Designing a nanobody against a chalcone isomerase domain-containing protein from Rhodoferax

The target was a chalcone isomerase domain-containing protein from Rhodoferax, with this sequence: MHTACQTTDGTTLSSSSRITRRSVLAAPLLLLSGVPAQASNLATPFKAPALWPEVAANLPQASWSGSAQLRFFGMAIYQAQLWVGAGFRARDYGQFPLALSLTYQRRVSGQTLAERSLDEMQRQTTLNAAQQADWLSAMQTLFVDVAANDRLTGVHLPEQGARFFLNGRSLGEVADPVFSHRFFGIWLDTTTSHPDLRVALLAAAPA

The starting nanobody, numbered sequentially along its chain, was: DVQLQASGGGSVQAGGSLRLSCVASQNTSSILTLGWYRQVPGSQRERVALIFEEDIDYAGSVEGRFTISRDNAKNSIYLQMNNLKPEDSAVYYCRAFKKGDYWGQGTQVTVSS

In silico complex, binder last:
Amino acid sequence: MHTACQTTDGTTLSSSSRITRRSVLAAPLLLLSGVPAQASNLATPFKAPALWPEVAANLPQASWSGSAQLRFFGMAIYQAQLWVGAGFRARDYGQFPLALSLTYQRRVSGQTLAERSLDEMQRQTTLNAAQQADWLSAMQTLFVDVAANDRLTGVHLPEQGARFFLNGRSLGEVADPVFSHRFFGIWLDTTTSHPDLRVALLAAAPA
Amino acid sequence: DVQLQASGGGSVQAGGSLRLSCVASQNTSSILTLGWYRQVPGSQRERVALIFEEDIDYAGSVEGRFTISRDNAKNSIYLQMNNLKPEDSAVYYCRAFKKGDYWGQGTQVTVSS
């Protein structure tokens, strides 16, 4: 779970798969009516991405909520997918199980992942010195360096804490529900440094 | 908290070279990302080159001609600009991110045909 760093260079969420132009088997009747079949759109039906094994195993009744790309200073960092449990509501995200999978598009060190996460968590609330030290230490213990195409998945379990996976293999757990709430708040809290990313990740979720 | 001072701009003929320097007020080894942007009047600033941790990223229009480097002993980054073209004329800004986003004041590069 890496840097949700602020980007000020006109970076936009990339969601280019939303608008699509029709199916190849489209309606020949339009051709008979003299209207060109210029559907291009050629819309392909939009569908949820494949459900990763660690999400399926740890999030019962997982529903896809949205996808987005994080760009940082114009560089593509990762593609994110949010999966949510039954009953999810965005304004109460911390009260429901959810999973966030990040597929990295370039290398990021585990140190950067931990430090940037703590900084982003502090946007949501003031942390005392003991919380800062404990949470940083937990993340430094669990987070490893990621390379391009590595998938880092976090699972929020509201009354238990956060579980982390690298390419489907468990990295461990932070058994602290407050940590987990604030950690996933990096993307989902209204104070996020990337409100466009939050909107895209919550696109199919109830308010 | 990070102050940046850019220098090294000037006028050159097309095909020439310039080296830009940017000195940071803090140790550059502790800064998450450092880079160069440029702006032509009436346009938005555009990315030229960035260092993110150990990765370097160039805009396509400058790749192969420009080289960004970091010298942590001097708290500096550099942009070596070779084979300059008139379309490279702009104000060049260095940028740093360390908990916050910081910009230098810029240095003018003018490339005449």

Every structure and binding outcome here was predicted by computation, and none was measured.

Round one paired L50P and D57H in the binder's CDR2, and predicted binding was about unchanged. L50 had rested against the target's F73 and M75, whereas proline reached only M75. Histidine kept D57's contact with the target's M75 but traded its salt bridge to R106 for packing and a hydrogen bond. The binder shifted, bringing its framework Y37 against the target's F73. Gains and losses may have cancelled, and the starting design stayed.

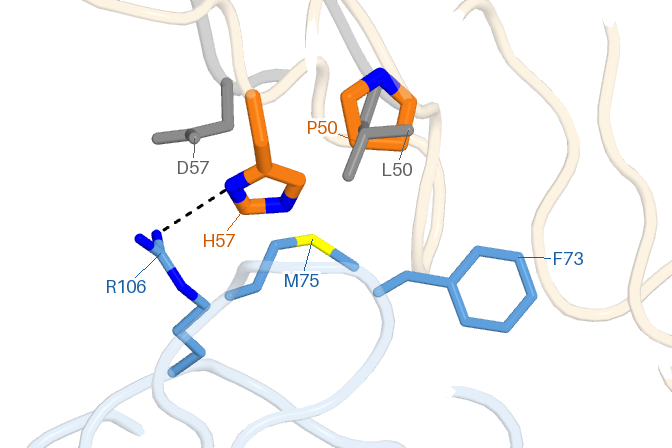
L50P and D57H beside the target's F73, M75 and R106, with old side chains gray, new ones orange and target residues blue. Only one of the repeated predictions is pictured each time, with dashes for its possible hydrogen bonds; only those that persist from model to model count as bonds in the text.

Round two tried D57Y alone, which produced weaker predicted binding. Tyrosine, too, replaced the salt bridge to the target's R106 with packing and a hydrogen bond. As the pose moved, the binder's T33 left the target's F72, and its F52 left I77. Perhaps the larger ring was accommodated at its neighbors' expense. The swap was dropped.

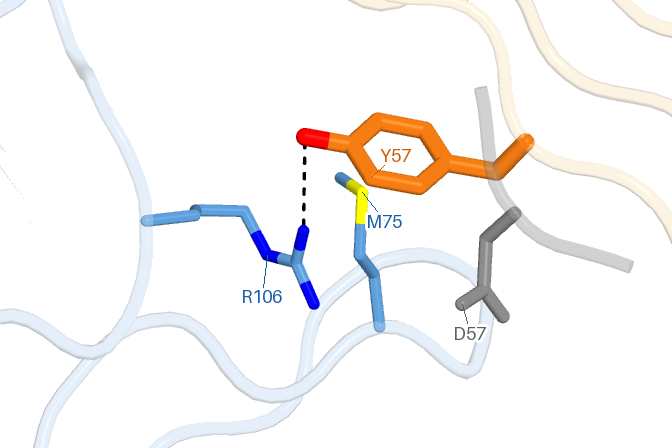
D57Y with the target's M75 and R106.

In round three, F52D in CDR2 and D101L in CDR3 sharply decreased the binder's predicted affinity. No reliable complex emerged, and neither was kept. The binder's D101 had only grazed the target's F73, but F52 had nestled among the target's F72, M75, I77, R106 and V108. Putting a charge in that largely oily site was the likelier problem, though the pairing left this unproven.

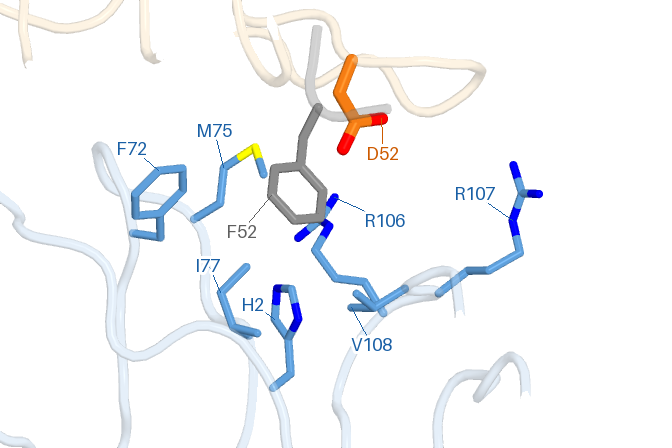
F52D laid onto the earlier pose, near the target's F72, M75, I77, R106 and V108.

With I31F in CDR1 and D101Y in CDR3, round four's binder was predicted to engage the target better, and it became the best design so far. Position 31 made no lasting contact either way. Y101, however, lay against the target's F72 and F73, plausibly a better setting for a ring than for a carboxylate. The binder's Y37 also settled against F73 and its K99 formed a salt bridge with the target's D119, while its D55 lost one with R106. This round could not apportion credit between the swaps.

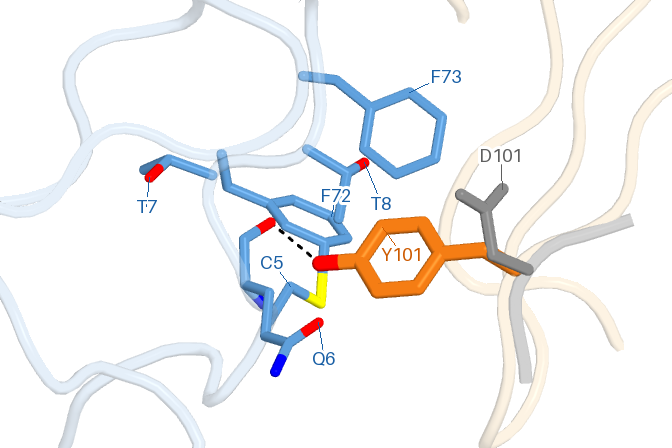
D101Y with the target's F72, F73 and residues C5 through T8.

Carrying F52G, the binder of round five was severely impaired in predicted binding compared with the best design so far. Glycine removed the ring that had spanned the target's F72, M75, I77, R106 and V108, and no trustworthy pose remained. This single swap suggested that F52 was an anchor, and the phenylalanine stayed.

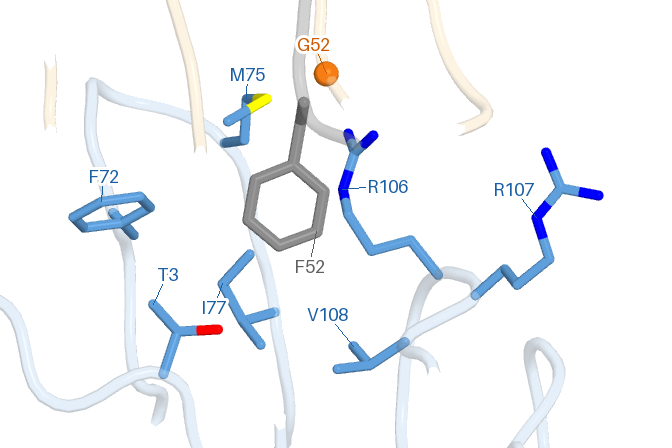
F52G laid onto the earlier pose, near the target's F72, M75, I77, R106 and V108.

Round six combined T33N in CDR1 with D55E in CDR2, producing far weaker predicted binding. The binder's T33 had touched the target's F73, and its D55 had formed a salt bridge with R107. A polar amide might suit an aromatic neighbor poorly, or a longer acid might misplace its charge, but without a dependable model the cause remained open. Both were discarded.

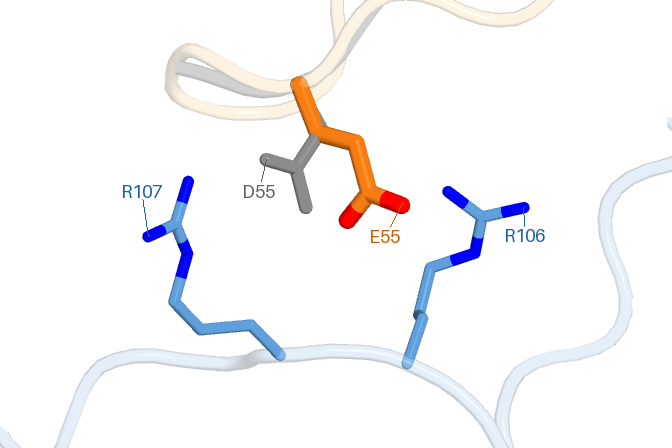
D55E laid onto the earlier pose, beside the target's R106 and R107.

In round seven, the CDR1 swap L32F greatly lowered predicted affinity. Leucine had fitted between the target's F72 and the helix bearing T112 and R116. The variant could not be placed with confidence, possibly because a rigid, wider ring did not fit that space. Leucine was retained.

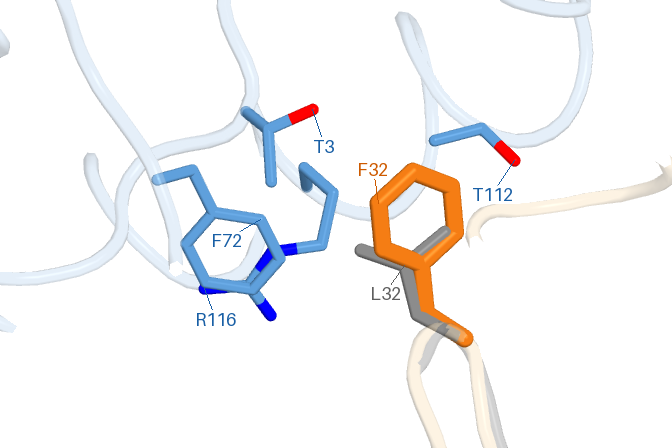
L32F laid onto the earlier pose, near the target's F72, T112 and R116.

With T33A in place in round eight, the target was predicted to be engaged better than by the best design so far. Threonine had touched only the target's F73, while alanine, in a shifted pose, reached both F72 and F73. Shedding the branch and its hydroxyl probably let the rings approach more closely. A33 was carried forward.

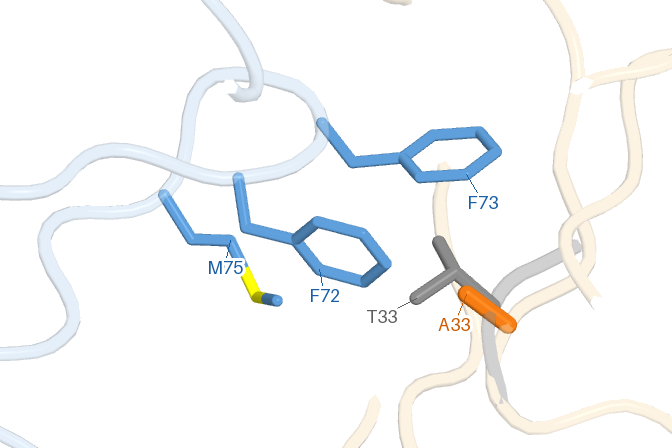
T33A with the target's F72, F73 and M75.

Carrying D55H and the CDR3 swap K99G, round nine's binder was essentially unchanged in predicted binding. D55 by then only brushed the target's R106 and R107, whereas histidine lay against M75 and R106 and hydrogen-bonded to the backbone of R107. Position 99 exchanged its salt bridge with the target's D119 for a backbone hydrogen bond to R123. Elsewhere, the binder's E54 gained a salt bridge to the target's R107, while its L32 left T112 and its F52 left R106. The rearrangements seemed to balance, and neither swap was adopted.

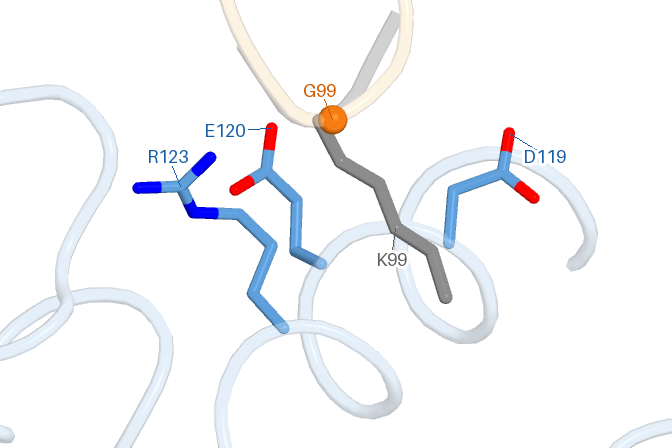
K99G with the old binder laid onto the new pose, beside the target's D119, E120 and R123.

Round ten's E53Q, in CDR2, produced weaker predicted binding and was set aside. Glutamate had hydrogen-bonded to the backbone and side chain of the target's S109 and to T112, against which it also rested. Glutamine kept the bonds to T112 and the S109 backbone and added one to the R107 backbone, but lost the S109 side chain and the packing. A carboxylate, a stronger acceptor than an amide, probably suited these hydroxyls near the target's arginines.

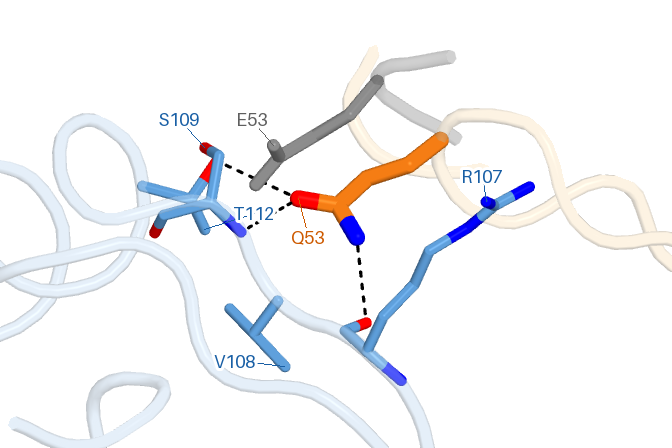
E53Q with the target's R107, V108, S109 and T112.

In round eleven, A33G decreased the binder's predicted affinity. Alanine's methyl group had met the target's F72 and F73, but glycine scarcely reached F73. The binder's Y37 went from lying against F73 to hydrogen-bonding with its backbone, and the binder's R47 lost its own bond to that backbone. Smaller was apparently useful only down to a methyl, so alanine stayed.

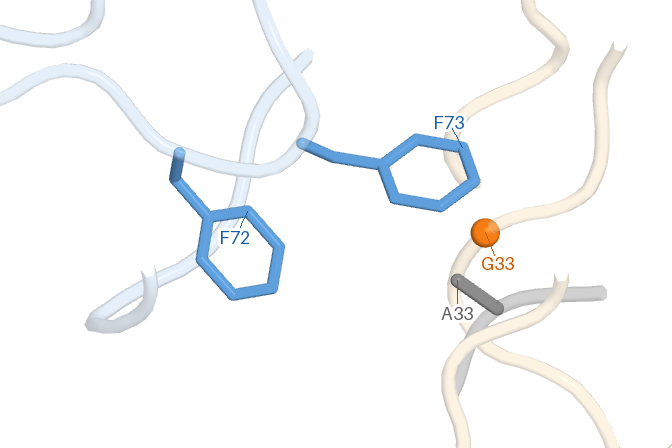
A33G with the target's F72 and F73.

With Y101S in round twelve, the target was engaged less well in the prediction. Tyrosine had covered the target's Q6, F72 and F73, while serine held no persistent contact, and the binder's Y37 slipped off F73. A hydroxyl alone could not stand in for tyrosine, which supported a role for the ring in round four's gain. Y101 remained.

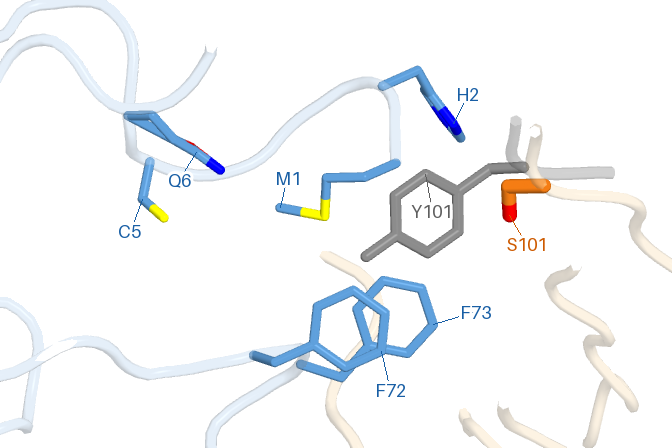
Y101S near the target's Q6, F72 and F73.

Carrying L50A, the binder of round thirteen was greatly improved in predicted binding and became the best design so far. Leucine had touched the target's F73 and M75, and alanine kept only F73. The pose shifted, and the binder's framework R47 came against the target's G74. Those contacts hardly explained so large a gain. Relief of crowding was one possibility, although proline here, paired with D57H, had brought no benefit.

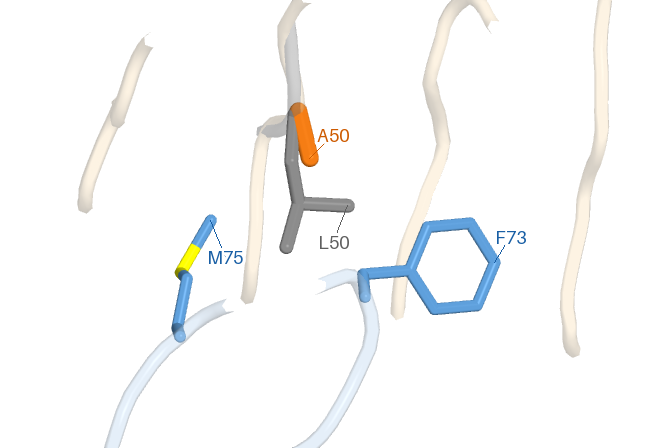
L50A with the old binder laid onto the new pose, beside the target's F73 and M75.

Round fourteen's G100D, in CDR3, left predicted binding about the same. Although the pose moved, neither glycine nor aspartate made sustained contact with the target, so the added charge presumably had little to act on. Glycine was kept.

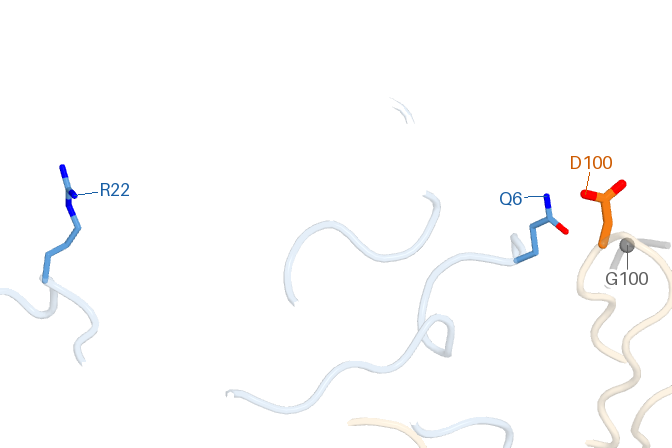
G100D with the target's Q6 and R22.

In round fifteen, the CDR1 swaps A33R and L34S steeply reduced predicted affinity. Arginine still touched the target's F72 and F73 and reached M1 and R116, but this put like charges close together at R116. The binder's R47 also left the target's G74. Position 34 only skimmed F73 with either residue. Bulk and repulsion at 33 were plausible causes, though serine might also have unsettled the nanobody's fold. Neither swap survived.

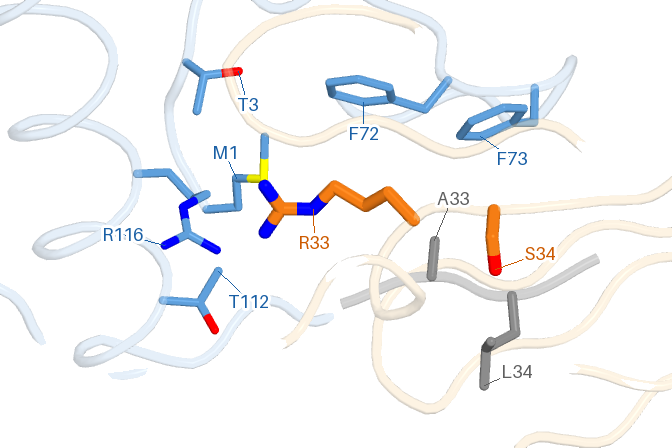
A33R and L34S near the target's M1, F72, F73, T112 and R116.

With E53L and Y101N in round sixteen, the target was predicted to be engaged worse than by the best design so far. Leucine met the target's V108 but could not make glutamate's hydrogen bonds to S109 and T112. Asparagine only grazed the target's F73, giving up tyrosine's contact with F72 and its bond to the Q6 backbone. The binder's L32, Y37 and F52 lost contacts too. Both swaps echoed earlier losses, but their shares could not be separated, and both were dropped.

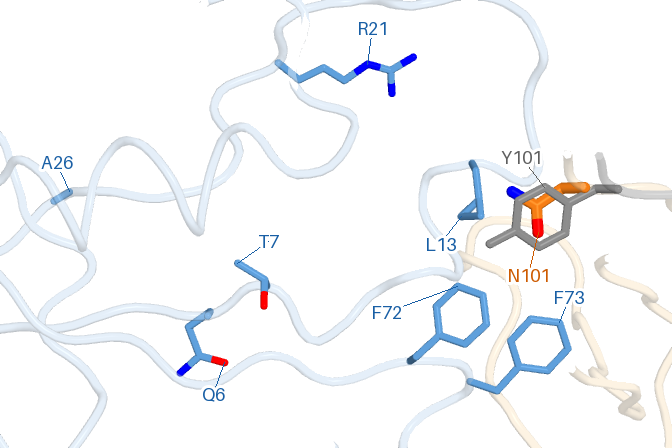
Y101N near the target's Q6, F72 and F73.

The best design overall came from round thirteen and carried I31F, T33A, L50A and D101Y. It had a confidently modelled interface and was predicted to bind far better than the start. Its sequence was: DVQLQASGGGSVQAGGSLRLSCVASQNTSSFLALGWYRQVPGSQRERVAAIFEEDIDYAGSVEGRFTISRDNAKNSIYLQMNNLKPEDSAVYYCRAFKKGYYWGQGTQVTVSS

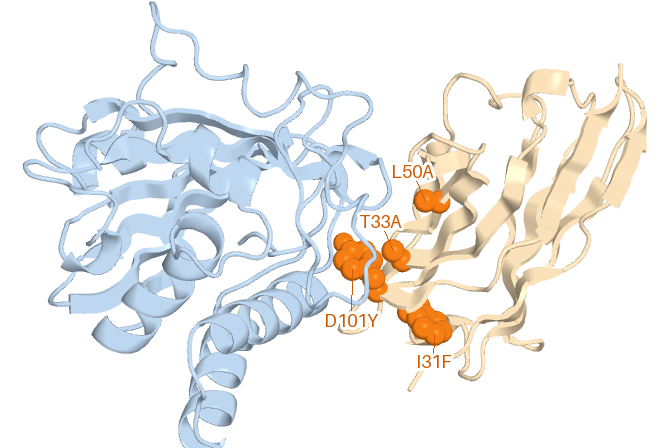
The final complex, with the target pale blue, the binder pale orange and side chains that differ from the start as orange spheres.

For this target, the predictions favored a binder that enclosed the target's F72 and F73 with well-fitted side chains. That meant an aromatic anchor at binder position 52, tyrosine at 101, leucine at 32 and small alanines at 33 and 50. The binder's Y37, R47, R95 and F97 completed the surround, though they were never varied. At the polar edge, the predictions favored glutamate at binder position 53 for the target's S109 and T112. The acids at 54 and 55 formed salt bridges in the target's R106 and R107 loop, but neither was shown to be essential.

The predictions argued against removing the rings at 52 or 101, adding one at 32 or 57, neutralizing 53, or trimming 33 to glycine. Less certainly, because the swaps came in pairs, they disfavored asparagine or arginine at 33, where a positive charge approached the target's R116.